The target was a DUF7793 domain-containing protein from Zunongwangia.

Target sequence: MQKHYSNIYAEFWIEDHILYVIFKPNTILNLQGAKKIVADRLQFQQSREYAVYCDIRGLLKVDYDARIYLTKEGVWGIIAIAFIVEEHRTDTFARYYKISRKFGIPIRIFRDPTEGKAYIHQL

Starting nanobody, numbered sequentially along the chain rather than by an antibody scheme: QVQLVESGGGLVRTGGSLRLSCAASGSIFKRYLRKWYRQAPGLQREWIATIESDGVVFYASSVEGRFTGSRENEETVYLYLNNLEPEDTAVYYCEVRSLRTAESYWGQGTQVTVSS

Structure prediction before any mutation:
């Protein structure tokens, strides 16, 4: 019975059928880190798919190859995403919008965590 | 158990329009997505539109600008097909996808045939 999981990059838990992924402060992701995040998330999900609340405010940098990985293998098992971002942060989302428009996955970006939670719970 | 009925398909000429509807009944879950797909003979099922609970709709690039989705109420969504081309010939399906269980429910489909 796993309520919560943490690795060096992020905290994971499921509440009310929503998967929360909260990146830790000052996190930098290279490709190895992106692979670890995706592998741990998929194992934590136990072959189920979830709507995801993903707080990336702790991410300082995501390497280019990590960004590619996250938008390909990284979307497996996800049926919708609310991203929580720092103000003026827009640099990683064009690829996610392309995936959203290819596979029909709702993806929205919020600067206010309350609005992001309301969105993902409304779904 | 959710039951879905698509309707509104038919034979139309190139440049024509149709309105498809999808009515859902039975155990309607909170937190679900409504999606439209189509499947042409010999091809894989293609996603074409997602209708969110707040009425926001987004589309596959292949149909954007020609197709419009909308939510009528909790049970019924529409897909307006405009400026149809022979390549739009397919069986059109709606899906209800539960965000609680990730289960998908599908209707039987409605045939759209676009003639030259």
């Amino acid at each position: 019975m796993q309520k919560h999981y943490s690795n060096i990059y992020a905290e994971f838990w499921i509440e009310d059928h929503i998967l929360y992924v909260i990146f830790k402060p000052n996190t930098i992701l290279n490709l190895q880190g992106a692979k670890k995040i995706v592998a741990d998330r998929l194992q934590f999900q136990q072959s189920r798919e979830y709507a995801v609340y993903c707080d990336i405010r702790g991410l300082l940098k995501v390497d280019y190859d990590a960004r590619i990985y996250l938008t390909k293998e990284g979307v497996w098992g996800i049926i919708a995403i609310a991203f929580i971002v720092e103000e003026h942060r827009t640099d990683t989302f064009a690829r996610y919008y392309k995936i959203s428009r290819k596979f029909g996955i709702p993806i929205r970006i919020f600067r206010d965590p309350t609005e992001g939670k309301a969105y993902i719970h409304q779904l | 158990q959710v039951q879905l009925v698509e309707s509104g398909g038919g034979l139309v000429r190139t440049g024509g329009s149709l309105r498809l509807s999808c009515a859902a009944s039975g155990s309607i879950f909170k937190r679900y997505l409504r999606k439209w797909y189509r499947q042409a003979p010999g091809l894989q099922r293609e996603w074409i539109a997602t209708i969110e609970s707040d009425g926001v709709v987004f589309y596959a690039s292949s149909v954007e600008g020609r197709f419009t989705g909308s939510r009528e109420n909790e049970e019924t969504v529409y897909l307006y097909l405009n400026n149809l081309e022979p390549e739009d010939t397919a069986v059109y399906y709606c899906e209800v996808r539960s965000l609680r269980t990730a289960e998908s429910y599908w209707g039987q489909g409605t045939q759209v045939t676009v003639s030259s």

All structures and binding outcomes here were estimated by computation, and none has been measured.

The first variant combined Asp54→Glu and Phe58→Tyr in the binder's CDR2, and the predicted verdict was weaker binding than the starting design, our initial reference. Asp54 had formed a salt bridge with target Arg108, whereas the longer glutamate only grazed target Gln122. Phe58 had rested against target Arg101 and the Gly104–Ile105–Pro106 loop, but tyrosine kept just Pro106. Either loss could have been responsible, and both replacements were dropped.

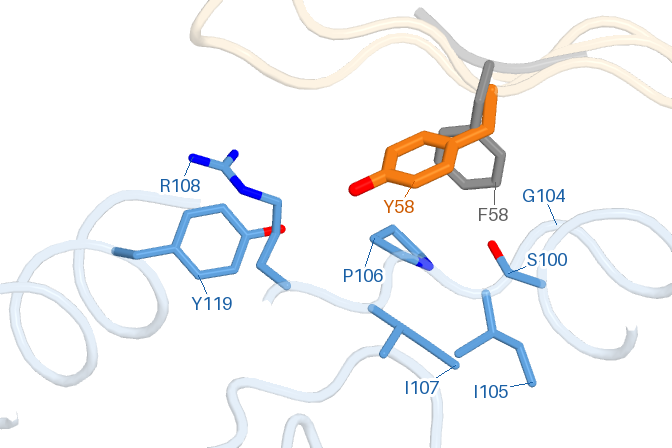
Phe58→Tyr beside target Gly104, Ile105 and Pro106, with the old side chain gray, the new one orange and target residues blue. Each close-up shows one of several predicted models, with close polar atoms joined by dashes; the text counts only contacts that most of the models share.

With Glu52→Ala in CDR2 and Ala102→Gly in CDR3, predicted binding fell sharply. The complex could not be placed reliably, so only the old contacts were informative. Glu52 had paired with target Arg108, hydrogen-bonded to Tyr119 and leaned on Pro106, while binder Ala102 had touched target Glu49. Removing the carboxylate looked the more drastic change, but the two were not separated.

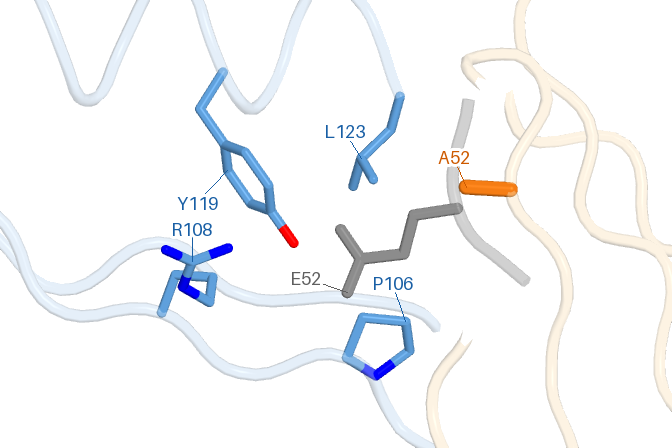
Glu52→Ala with target Pro106, Arg108, Tyr119 and Leu123.

The Arg97→Met variant, in CDR3, behaved in the model much like the reference. Arginine's salt bridge to target Glu49 gave way to methionine lying against target Ile79. A nonpolar contact may have made up for the ion pair, but with no clear gain, arginine stayed.

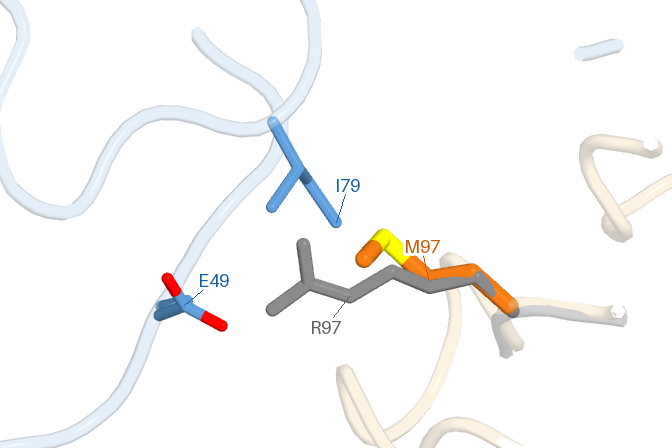
Arg97→Met with target Glu49 and Ile79.

Leu99→Ile, also in CDR3, came out as a probable improvement in predicted binding. Both side chains touched target Ile79 and Leu123, and binder Trp47 actually lost its contact with target Phe103, so the contacts did not explain the gain. Perhaps the β-branched isoleucine suited that hydrophobic patch or steadied the loop. This variant became the reference.

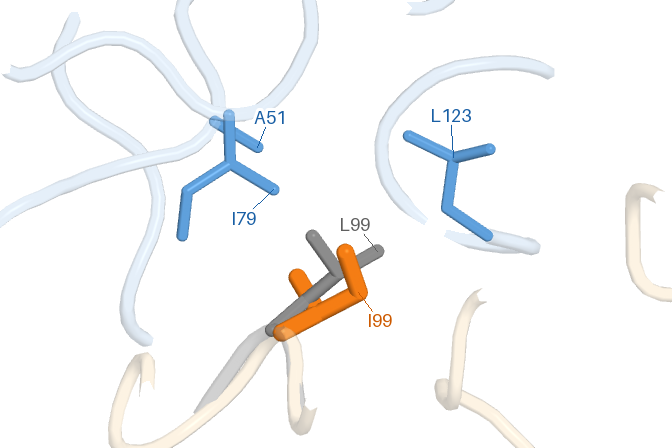
Leu99→Ile with target Ala51, Ile79 and Leu123.

Against the target, the variant pairing Lys35→Thr in CDR1 with Thr50→His in CDR2 was predicted to bind far worse than the reference. Both original residues had hydrogen-bonded to the backbone of target Gly104, and without them no dependable arrangement emerged. Threonine was probably too short to stand in for lysine, and histidine may have crowded the loop, though their separate effects were unknown.

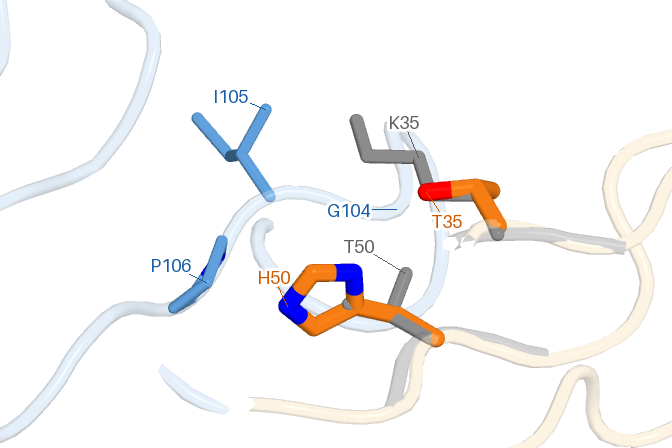
Lys35→Thr and Thr50→His, laid onto the earlier design's pose, with target Gly104, Ile105 and Pro106.

When Thr101→Ile was introduced in CDR3, the computed verdict was impaired binding. Threonine had made no lasting contact, and isoleucine merely brushed target Arg48. Binder Arg97 picked up target Ile79, but the neighbouring Arg100 lost its hydrogen bond to target His17. The greasier side chain seemed to have shifted the loop without finding a hydrophobic partner.

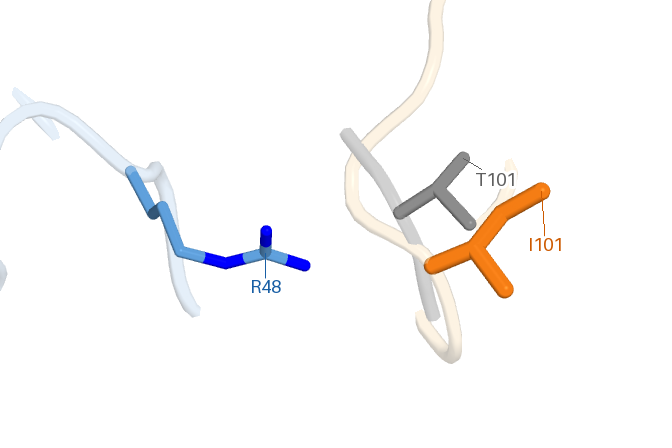
Thr101→Ile with target Arg48.

With Ser98→Gly in the same loop, predicted binding dropped steeply. Serine had only skimmed target Ile79, and glycine made no persistent contact, a loss too small to account for the result. The neighbours rearranged, however: binder Arg100 traded its hydrogen bond to target His17 for bonds to His121, and binder Arg97 reached target Ile79. Glycine's flexibility may have cost CDR3 its preferred shape.

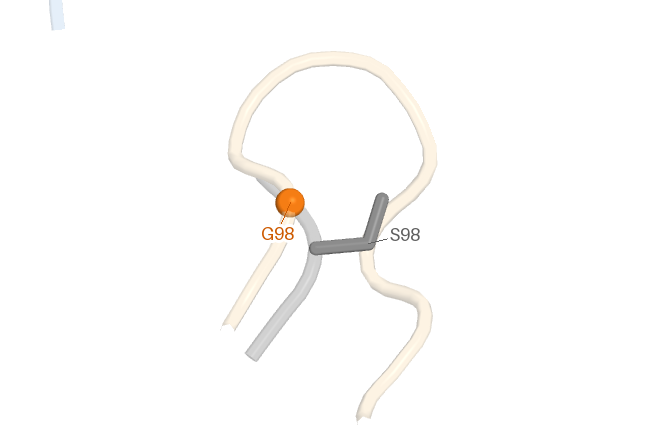
Ser98→Gly, with no target residue near enough to be drawn.

The Lys35→Tyr variant behaved as a severely compromised binder in the prediction. The hydrogen bond to the backbone of target Gly104 vanished, and the ring made only glancing contact with target Ile79, Gly104 and Pro106. Further away, binder Trp47 and Glu64 both let go of target Arg101, and binder Ser53 lost its bond to the backbone of target Gln122. Together with the earlier threonine variant, this suggested that the site needed lysine's long, slender hydrogen-bond donor.

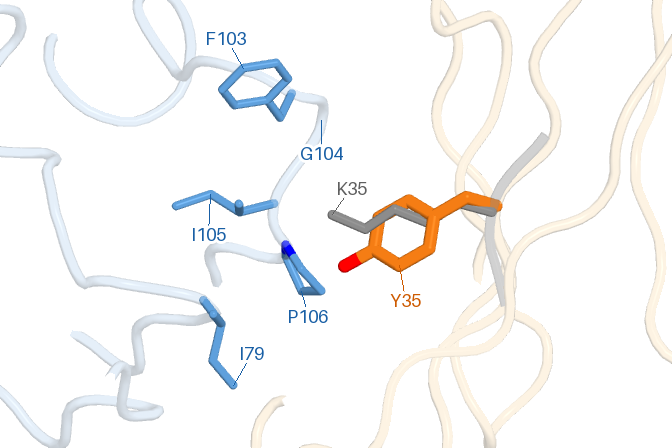
Lys35→Tyr with target Ile79, Phe103, Gly104, Ile105 and Pro106.

Arg31→Asn in CDR1 was probably neutral for predicted binding. In the reference, arginine lay against the target's terminal Leu123, whereas asparagine hydrogen-bonded to the backbone of target His121, and binder Arg97 again gained target Ile79. This end of the target apparently accepted either polar residue, and the replacement was not kept.

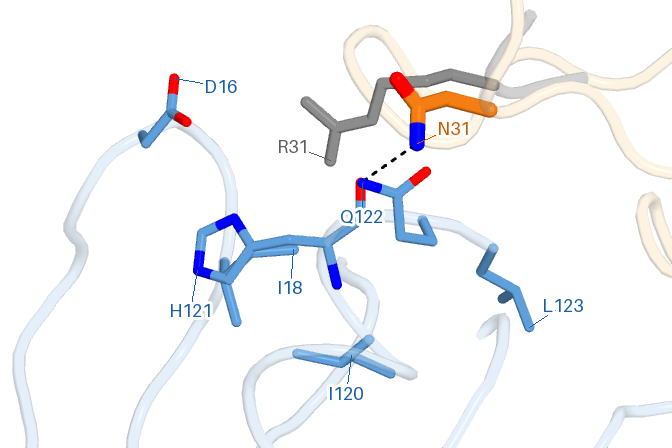
Arg31→Asn with target Asp16, His121, Gln122 and Leu123.

As for Phe58→Tyr on its own, the variant was modelled as a worse binder than the reference. Phenylalanine had covered target Ser100, Gly104, Ile105 and Pro106, but tyrosine held only Ser100 and Pro106, and binder Ser53 lost its bond to the backbone of target Gln122. The added hydroxyl presumably kept the ring from lying snugly along the loop. It could therefore have contributed to the first variant's decline as well.

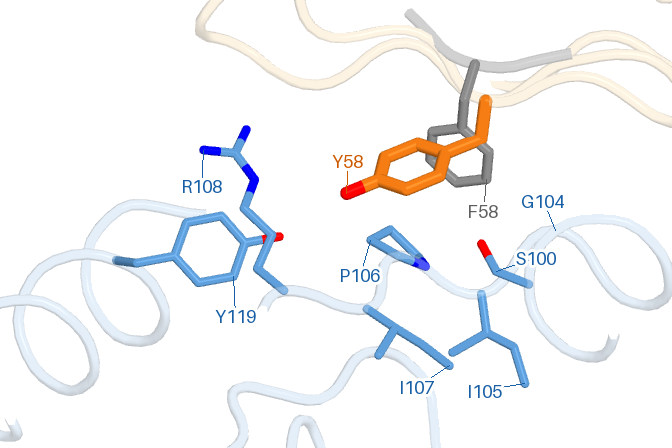
Phe58→Tyr with target Ser100, Gly104, Ile105 and Pro106.

Once Glu52→Leu was introduced, the predicted verdict was a large impairment. Leucine stayed against target Pro106 and Tyr119 and added Leu123, but it could form neither the salt bridge to target Arg108 nor the hydrogen bond to Tyr119. Binder Phe58 also slipped off target Gly104 and Ile105, although binder Trp47 regained target Phe103. Nonpolar contact seemed a poor substitute for the carboxylate.

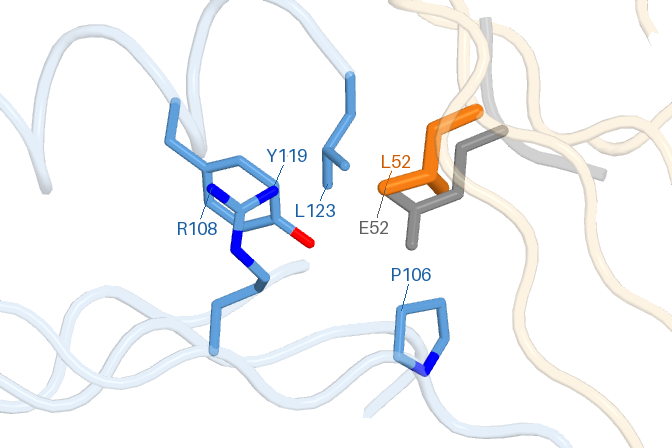
Glu52→Leu with target Pro106, Arg108, Tyr119 and Leu123.

With Phe58→Trp and Ala102→His in place, computed binding fell a long way. No trustworthy complex was obtained. Both replacements added bulk, one where phenylalanine fitted against the target's Gly104–Pro106 loop and the other where alanine met target Glu49. Crowding at position 58 would agree with the tyrosine result, but the histidine could also have been at fault.

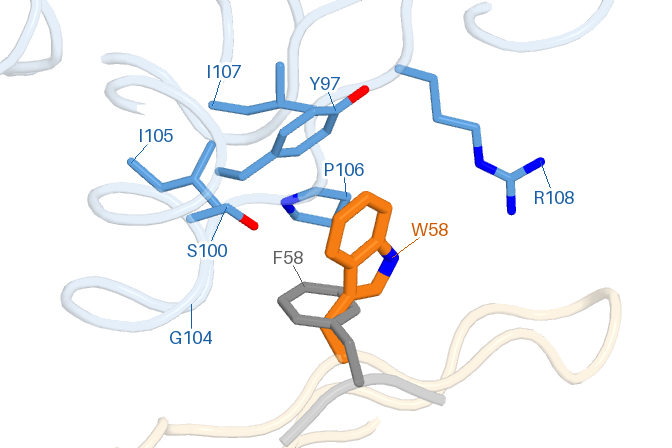
Phe58→Trp with target Tyr97, Ser100, Gly104, Ile105 and Pro106.

The variant carrying Asp54→Pro in CDR2 and Arg100→Lys in CDR3 behaved as an improved binder in the model. Proline gave up the salt bridge to target Arg108 and made no regular contact, while lysine stayed against target His17 without arginine's hydrogen bond. Binder Arg31 gained a bond to the backbone of target Leu123 and binder Arg97 reached target Ile79, but binder Ser53 lost target Gln122. These exchanges did not obviously explain the gain. Proline may have stiffened the CDR2 turn, though neither replacement could be credited alone. Both were carried into the new reference.

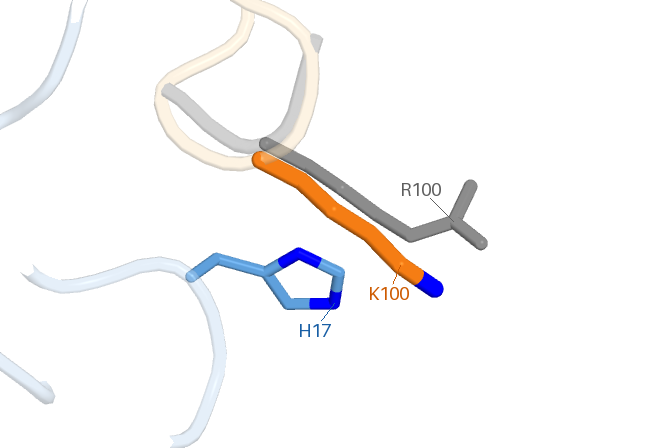
Arg100→Lys with target His17.

Leu33→Trp in CDR1 together with Tyr59→Gln in CDR2 gave a probably much worse binder by prediction. The model settled on no convincing binding mode. Leu33 had nestled against target Pro106 and Leu123, where an indole may not have fitted. Tyr59 had bonded to target Arg101 through its backbone, which glutamine could in principle also do, although losing the ring might have disturbed the nanobody itself.

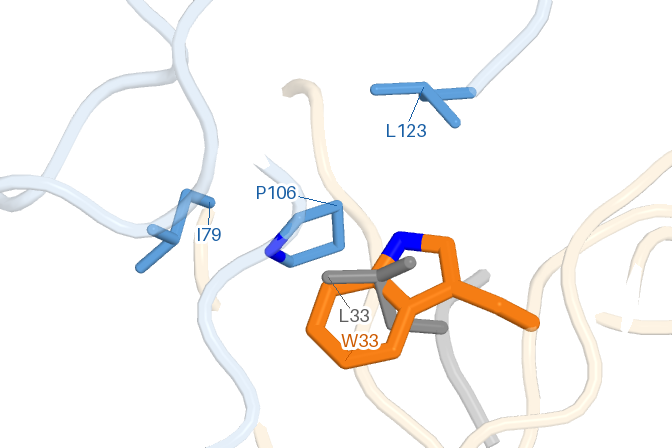
Leu33→Trp with target Ile79, Pro106 and Leu123.

Toward the target, the Glu52→Ile and Arg97→Tyr variant was expected to bind far more poorly than the reference. Its position on the target was too uncertain to read contacts from. The replacements removed the charges that had paired with target Arg108 and Glu49. Since leucine at 52 had been very damaging alone, whereas methionine at 97 had been tolerated, I suspected the isoleucine more, without excluding the tyrosine.

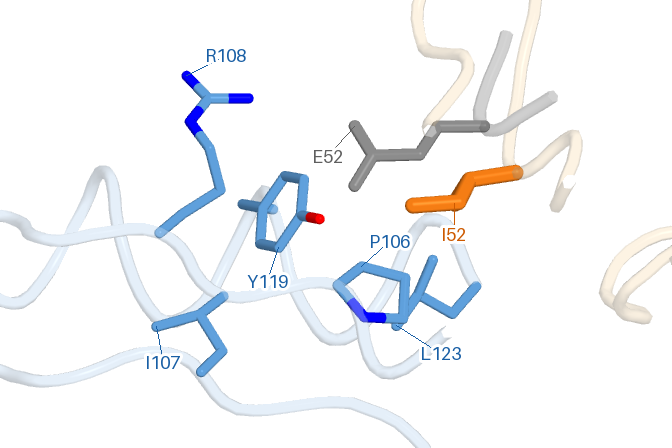
Glu52→Ile with target Pro106, Arg108, Tyr119 and Leu123.

When Glu52→Asp and Arg97→Lys were introduced, the predicted verdict was weaker binding. Lysine kept arginine's contacts with target Glu49 and Ile79. Aspartate kept the bonds to target Arg108 and Tyr119 but no longer touched Pro106 or Leu123. Binder Phe58 came away from target Gly104 and Ile105, while binder Arg31 and Ser53 found other contacts. Preserving the charges may have limited the damage, with the shorter acid perhaps pulling CDR2 out of position, but the effects were not separable and the reference stood.

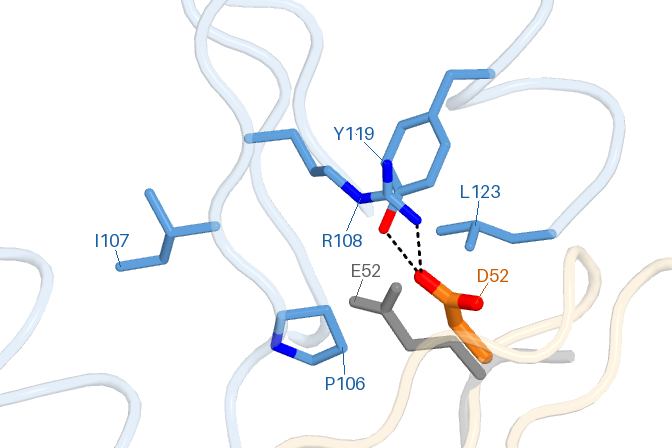
Glu52→Asp with target Pro106, Arg108, Tyr119 and Leu123.

The best design overall thus carried Asp54→Pro, Leu99→Ile and Arg100→Lys. It was predicted to bind better than the starting nanobody, with moderate confidence in the modelled interface.

Final sequence: QVQLVESGGGLVRTGGSLRLSCAASGSIFKRYLRKWYRQAPGLQREWIATIESPGVVFYASSVEGRFTGSRENEETVYLYLNNLEPEDTAVYYCEVRSIKTAESYWGQGTQVTVSS

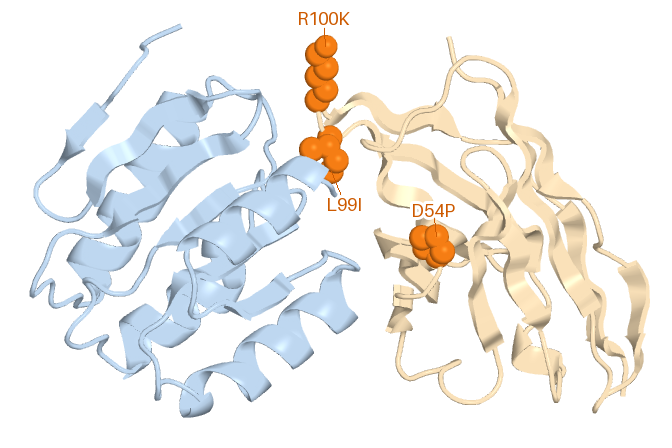
The whole final complex, with the target pale blue, the binder pale orange and the side chains that differ from the start as orange spheres.

Taken together, the predictions favored a binder that gripped the target's Gly104–Pro106 loop and the nearby Arg108 and Tyr119. At binder position 52 they favored glutamate, which offered both a charge for Arg108 and the length to lie against Pro106. At 58 they favored phenylalanine, and at 35 lysine, which shared the backbone of target Gly104 with binder Thr50. Binder Leu33 met target Pro106 and Leu123, and binder Trp47, Tyr59 and Glu64 held target Arg101, though none of these was tested alone.

In CDR3, the models preferred isoleucine at 99 beside target Leu123, with Ser98 and Thr101 left alone, and they favored Lys100 together with Pro54 in CDR2. The binder had some latitude at 31, where asparagine served, and at 97, where methionine did. The predictions argued against a nonpolar residue at 52, glycine at 98, and larger rings at 35 or 58, where the target's loop appeared to leave little room.